Side-chain substitutions in a minibinder for an FMN reductase-like protein

The target is an NADPH-dependent FMN reductase-like domain-containing protein from Chloroflexota.

Target sequence: MNKTVNIIGLAGSLRRGSLTKILLETARDVSPESMSVTIFPLHEIPIYNNDVEVEDGFPDAVAAMRDAIKEADGLILGTPEYNGSLSGAMKNAIDWASREGLLGKVPVVTIGGSPGALGATKAQEHLRQICLHLGMYVLPRPTIAVPQLPKKVEDGVLTDETTRQFIKQQMETFYDWVVRLKD

Starting binder sequence: GLTLDDFNINLMELDDGTVHFVFEDKNGKKYDLKVKTDDYDEYESLAERAVDYIAEEGDDPAAIEEYLNQ

Predicted complex (target, then binder):
């Protein structure tokens, strides 16, 4: 029998019509049946401020995100490429989620796309370096950068078959990664 | 001539230092290419070289793959 795992996806783009969120929805849809992916919205996560944490503790949305991560078996982190790097929203979420050692030894995989030919490769490299710094268990391969991402989305759905097949392969490998690291 | 925009492009990095490039032209023909490289800064150049080969030499995926791996 296949072990069931629960994964939290975080999308580093907050705008309506977020293509990064669509990538995570695709990952959810093509994941193995034994892997359940839930996308946690970052819209209510405030900018990290140590004074807030010290004086008031974790804001409600931050506490909810941290609880979701704590209960999960792993993370999918999706980021656009803003200014040659990961988005501020993604970095900010990590700044809150990393507090009190929560992210240590958590299995993680990244995904990203862009309008250009490279598909957010630099953003993902920077994000993986952050994950390694925090002691997370980063899936090293396969990595997927989705080029020409806007052209691959129709009516809010990623329709490009090759992209879907690549994401499916990555999700299957990530499932095996998470299962192996639990045992 | 042909440019990257004339193709639907996908890539995935594999364990052994291989990049799996899949190009699809307007007619639905797929070019499924596996290229050894460990430098992601070269991906766009490799994609451009593939397109240039298709435009100038021919559209045989095996020939393109061999060319890119030289």
């Amino acid at each position: 029998m296949n072990k069931t795992v629960n994964i939290i996806g975080l999308a580093g783009s907050l705008r309506r019509g977020s293509l990064t969120k669509i990538l995570l929805e695709t990952a959810r849809d093509v994941s193995p049946e034994s892997m359940s992916v839930t996308i946690f919205p970052l819209h209510e996560i405030p900018i990290y401020n140590n004074d807030v944490e010290v004086e008031d503790g974790f804001p409600d949305a931050v506490a909810a995100m941290r609880d979701a991560i704590k209960e999960a078996d792993g993370l999918i982190l999706g980021t656009p490429e803003y200014n040659g790097s990961l988005s501020g929203a993604m970095k900010n979420a990590i700044d809150w989620a990393s507090r009190e050692g929560l992210l240590g030894k958590v299995p993680v995989v990244t995904i990203g796309g862009s309008p250009g030919a490279l598909g957010a490769t630099k953003a993902q490299e920077h994000l993986r370096q952050i994950c390694l710094h925090l002691g997370m268990y980063v899936l090293p391969r396969p990595t997927i950068a989705v080029p020409q991402l806007p052209k691959k989305v129709e009516d809010g759905v990623l329709t490009d078959e090759t992209t879907r097949q690549f994401i499916k392969q990555q999700m299957e490998t990530f499932y095996d990664w998470v299962v192996r690291l639990k045992d | 001539g042909l440019t990257l925009d004339d193709f639907n492009i996908n890539l995935m990095e594999l364990d052994d230092g291989t990049v799996h490039f899949v190009f699809e032209d307007k007619n639905g023909k797929k070019y499924d290419l596996k290229v050894k490289t460990d430098d992601y800064d070269e991906y766009e150049s490799l994609a451009e070289r593939a397109v240039d080969y298709i435009a100038e030499e021919g559209d045989d995926p095996a020939a393109i793959e061999e060319y890119l791996n030289q």

Every structure and binding outcome described here comes from computation rather than experiment.

Design 1. Changing the binder's Asn8 to Gln is predicted to loosen its grip on the target. Asn8, in the first strand, hydrogen-bonds to target Asp160. The longer amide may fit that partner poorly, but the variant cannot be placed reliably enough to tell. The starting design remains the current lead.

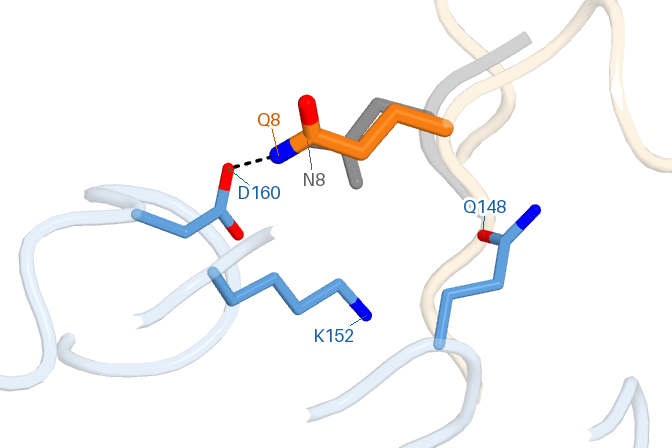
Asn8 to Gln, with the old side chain in gray, the new one in orange, and target Gln148, Lys152 and Asp160 in blue. In every panel, a dashed line is a polar contact in that particular model; some don't hold up in repeat predictions, and the text doesn't count them.

Design 2. Per the model, His20 to Arg, in the second strand, probably enhances recognition of the target. Both side chains rest against target Phe166, and arginine's long chain and flat cationic tip may suit that ring better. Binder Glu13 also gains a salt bridge to target Arg128. This becomes the current lead.

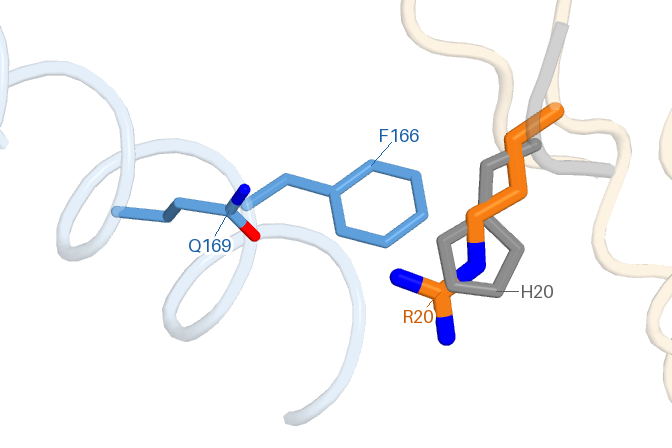
His20 to Arg, beside target Phe166 and Gln169.

Design 3. Introducing Thr37 to Tyr into a binder loop lowers the predicted affinity. Neither residue makes lasting contact with the target, so nothing local explains the result. The effect may be indirect, since binder Leu11 loses its packing against target Ala145, and Glu13 its bridge to target Arg128. Thr37 stays.

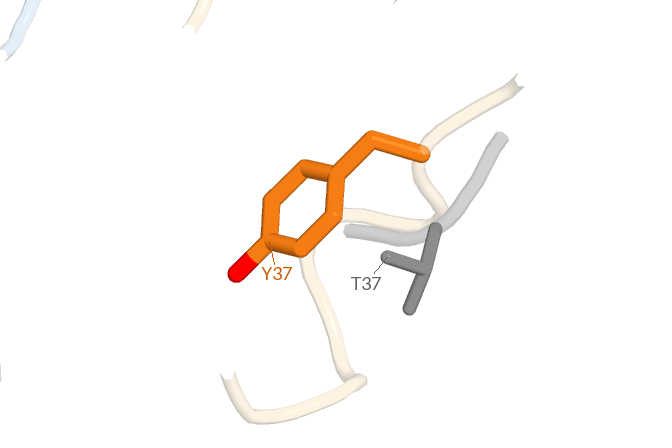
Thr37 to Tyr, with no target residue near enough to show.

Design 4. Against the target, the Tyr40 to Leu form is expected to perform on a par with the current lead. In the first helix, tyrosine lies against target Thr121, Lys122 and Glu125, and leucine gives up only Thr121. Binder Asp41 gains a salt bridge to target Lys122, while Glu13 loses its own. A smaller hydrophobic residue seems adequate, but Tyr40 is retained.

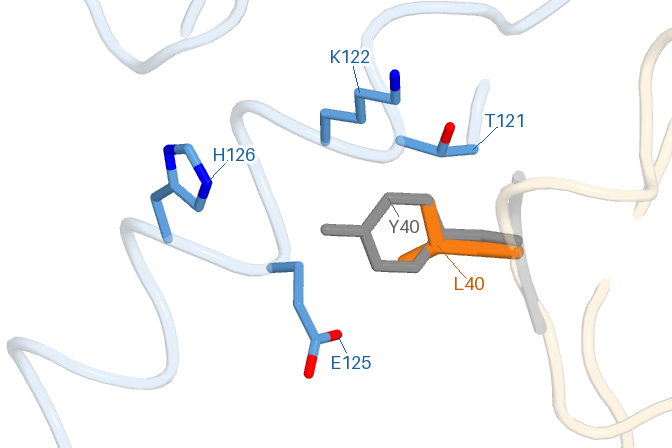
Tyr40 to Leu, near target Thr121, Lys122, Glu125 and His126.

Design 5. With Leu4 to Pro, in the opening loop, interaction with the target is predicted to be disfavoured. Leucine grazes target Ala117 and Gln148, and proline only the latter. Binder Asp5 gains a backbone hydrogen bond to target Lys151, but binder Leu11, Glu13 and Tyr40 all lose contacts. Proline's rigidity may shift how the binder sits. Leu4 stays.

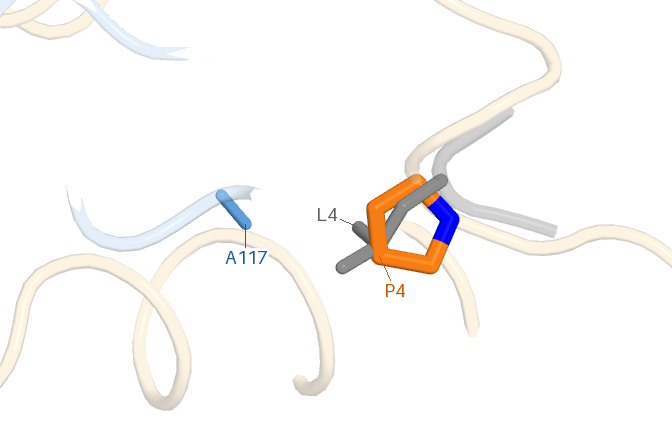
Leu4 to Pro, near target Ala117.

Design 6. Modelled binding drops when Leu11 is changed to Ser. From the first strand, leucine presses against target Ala145, whereas serine only brushes that residue and target Phe166. Binder Glu13 also loses its salt bridge, and Lys30 a hydrogen bond to target Thr162. A small polar group probably leaves this nonpolar surface underfilled, and the substitution is dropped.

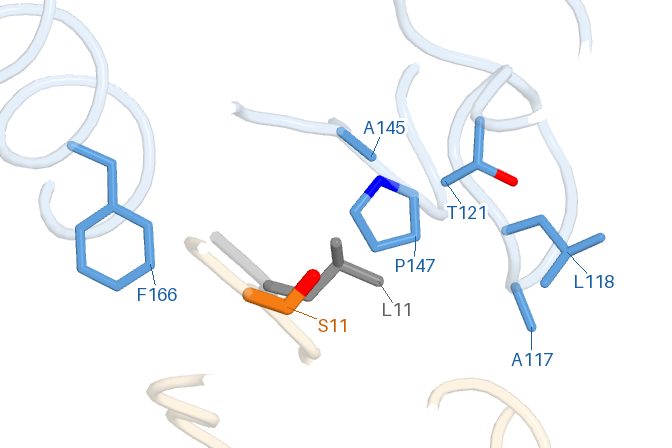
Leu11 to Ser, among target Leu118, Ala145, Pro147 and Phe166.

Design 7. Grafting Arg20 to Val onto the current lead loosens its predicted grip. Arginine lies against target Phe166, which valine scarcely reaches. Binder Val22 also loses its contact with that ring, and the Glu13 salt bridge goes. Valine is probably too short to cover the ring, so Arg20 stays.

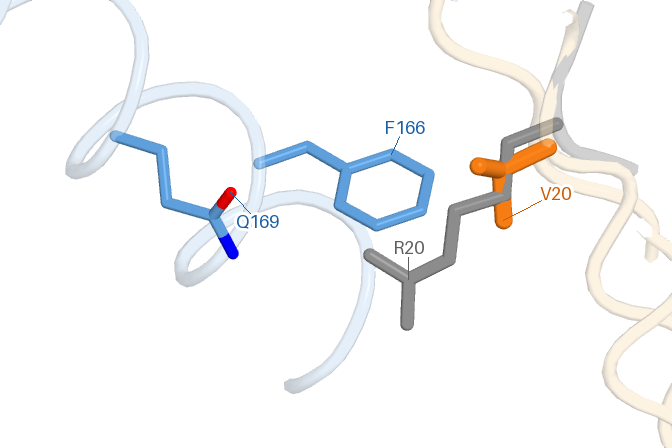
Arg20 to Val, beside target Phe166 and Gln169.

Design 8. According to the model, Glu13 to Gln, in the first strand, probably leaves recognition intact. Glutamine keeps the packing against target Arg141 and the backbone pairing with target Thr143, but gives up the other Thr143 contacts and the Arg128 salt bridge. Removing a negative charge near target Glu125 may offset those losses. The lead keeps Glu13.

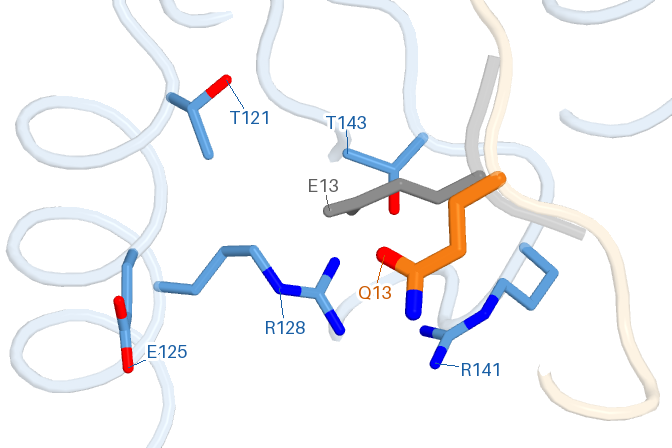
Glu13 to Gln, with target Glu125, Arg128, Arg141 and Thr143.

Design 9. Introducing Leu4 to Lys lowers the binder's computed affinity. Both residues merely skim target Ala117 and Gln148, so their own contacts offer no explanation. As with proline here, binder Leu11 loses its packing against target Ala145 and Glu13 its salt bridge, suggesting an indirect effect. Leu4 is kept.

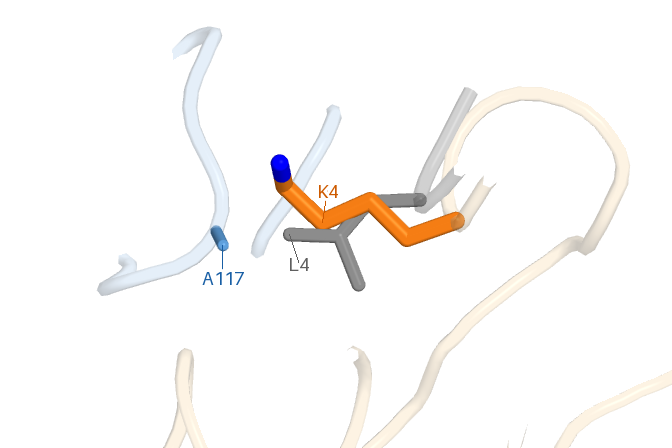
Leu4 to Lys, near target Ala117.

Design 10. The Ile9 to Glu form is predicted to perform far worse than the current lead. Ile9, in the first strand, leans on target Gln148 and makes backbone hydrogen bonds to target Gln148 and Lys152. Burying a charge here may be costly, though the variant's placement is too uncertain to show what changes. Ile9 stays.

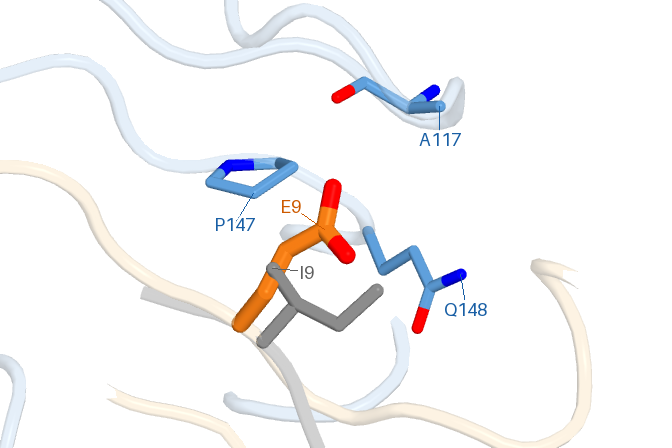
Ile9 to Glu, with target Ala117, Pro147 and Gln148.

Design 11. With Asp41 to Glu, in the first helix, the modelled interaction is essentially unaffected. Aspartate hardly reaches target Lys122, while the longer glutamate forms a salt bridge with it. The cost of stripping water from the charges may cancel the gain. Asp41 is retained.

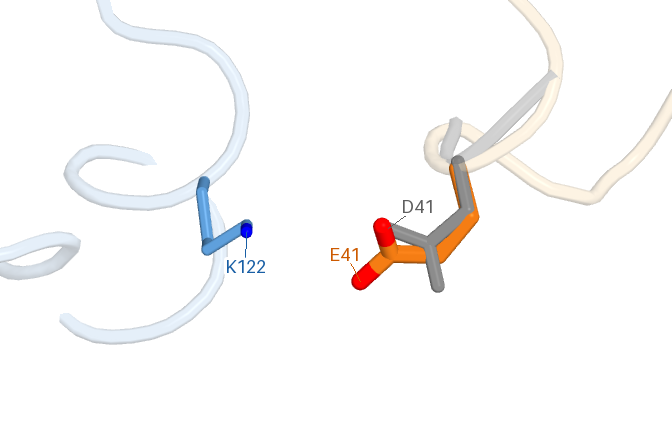
Asp41 to Glu, beside target Lys122.

Design 12. Given Asn10 to Trp, predicted binding drops sharply. Asn10, in the first strand, hydrogen-bonds to target Lys152, Asp160 and Thr163 and nestles against target Thr162 and Phe166. No dependable arrangement emerges for the variant, but a bulky indole probably can neither fit this space nor replace the amide's bonds. Asn10 stays.

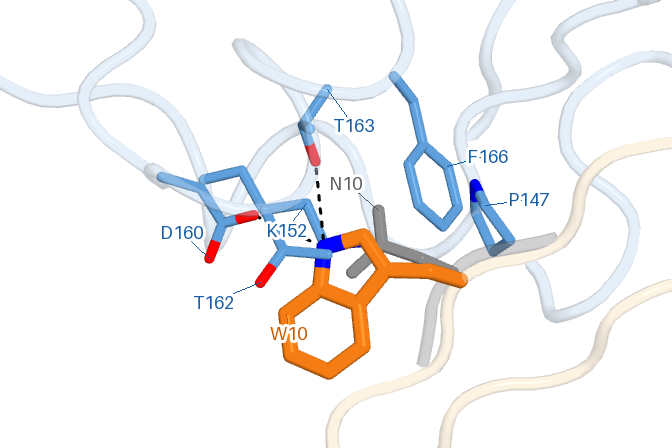
Asn10 to Trp, among target Lys152, Asp160, Thr162, Thr163 and Phe166.

Design 13. Grafting Glu13 to Asn onto the current lead leaves its computed grip about the same. Asparagine keeps the contact with target Arg141 and the hydrogen bonding to target Thr143. The attraction to target Arg128 and repulsion from target Glu125 both disappear, as does binder Lys30's bond to target Thr162. As with glutamine, backbone pairing seems to matter more than charge. Glu13 remains.

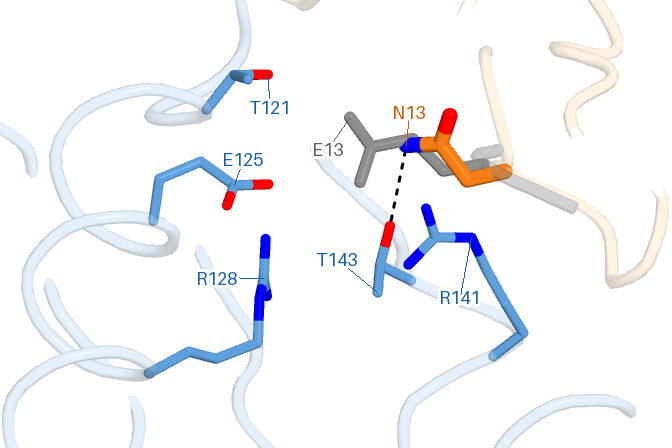
Glu13 to Asn, with target Glu125, Arg128, Arg141 and Thr143.

Design 14. Per the model, Ala47 to Met, in the first helix, probably enhances recognition. Alanine makes no consistent contact, whereas methionine reaches target Ala117. Its long, flexible side chain plausibly adds hydrophobic packing without disturbing the rest of the interface. Met47 joins Arg20 in the current lead.

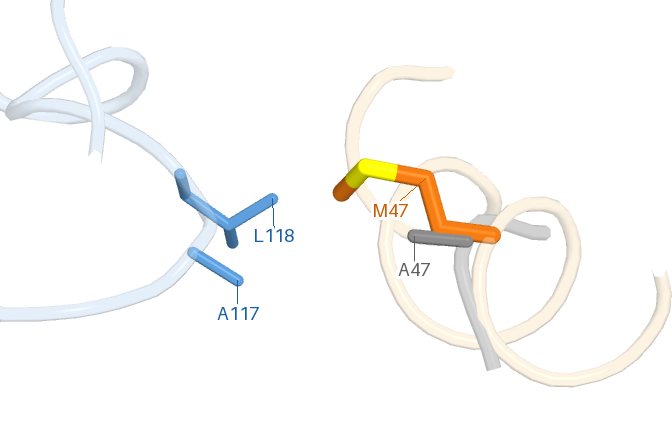
Ala47 to Met, near target Ala117 and Leu118.

Design 15. Introducing Leu11 to Tyr raises the predicted affinity. Tyrosine keeps leucine's contacts with target Ala145 and Pro147, and also lies against target Leu118 and hydrogen-bonds to its backbone. Nearby, binder Ile9 gains contact with target Ala117, Met12 trades target Ile144 for Gln169, and Glu13 adds a backbone hydrogen bond to target Thr143. The ring probably fills the nonpolar space while carrying its hydroxyl to a polar partner. This becomes the current lead.

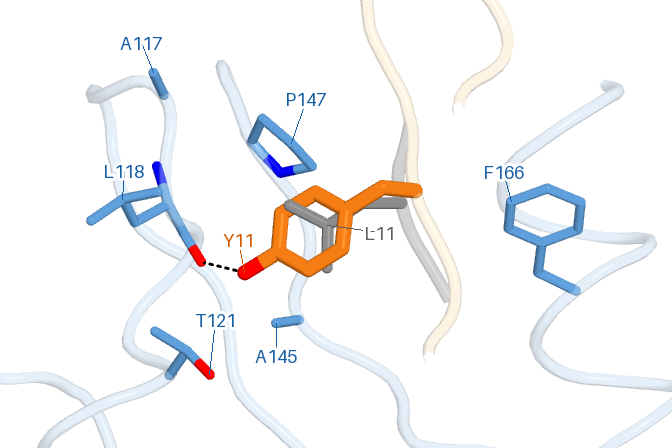
Leu11 to Tyr, among target Ala117, Leu118, Ala145 and Pro147.

Design 16. Against the target, the Tyr11 to Ile form is expected to perform far worse than the current lead. Isoleucine still touches target Pro147 and pairs with the backbone of target Ala145, but loses the Ala145 packing and all contact with Leu118. The neighbouring gains at binder Ile9 and Glu13 reverse, and Glu44 leaves target Ala117, although Met12 regains target Ile144. Hydrophobicity alone seems insufficient without the reach and shape. Tyr11 stays.

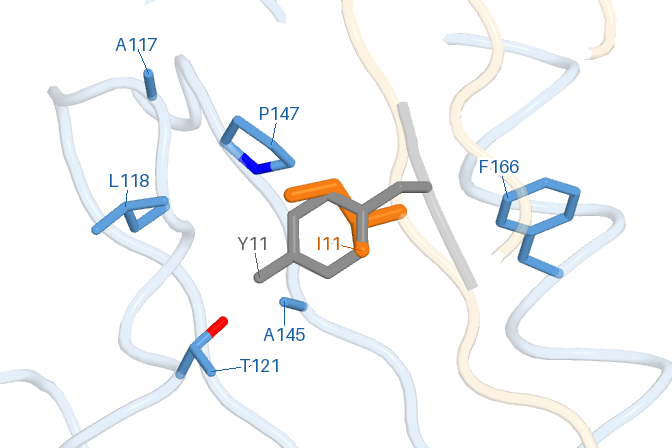
Tyr11 to Ile, among target Ala117, Leu118, Ala145 and Pro147.

The best overall is design 15, which combines His20 to Arg, Ala47 to Met and Leu11 to Tyr. It is predicted to bind far better than the starting design, and its interface is modelled with confidence.

Final binder sequence: GLTLDDFNINYMELDDGTVRFVFEDKNGKKYDLKVKTDDYDEYESLMERAVDYIAEEGDDPAAIEEYLNQ

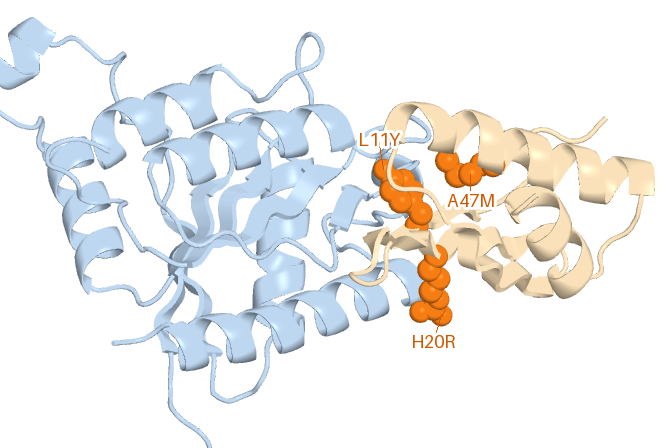
The final complex, with the target in pale blue, the binder in pale orange, and the substituted Tyr11, Arg20 and Met47 side chains as orange spheres.

For this target, the predictions favour an interface carried by the binder's first strand, with backbone hydrogen bonds to target Thr143, Gln148 and Lys152. Along that strand they prefer compact asparagines at positions 8 and 10, hydrophobic isoleucine at 9, and a tyrosine at 11 that reaches target Leu118. Long side chains add support, with binder Arg20 joining Met12 and Val22 around target Phe166, and binder Met47 meeting target Ala117. Binder position 13 accepts Glu, Gln or Asn, position 40 Tyr or Leu, and position 41 Asp or Glu, so the salt bridges at 13 and 41 appear to offer little net benefit.

The predictions argue most strongly against glutamate at binder position 9, tryptophan at 10, and isoleucine in place of tyrosine at 11. They also disfavour glutamine at 8, serine at 11 and valine at 20. Even loops with little target contact call for care, since proline or lysine at 4 and tyrosine at 37 each weaken predicted binding.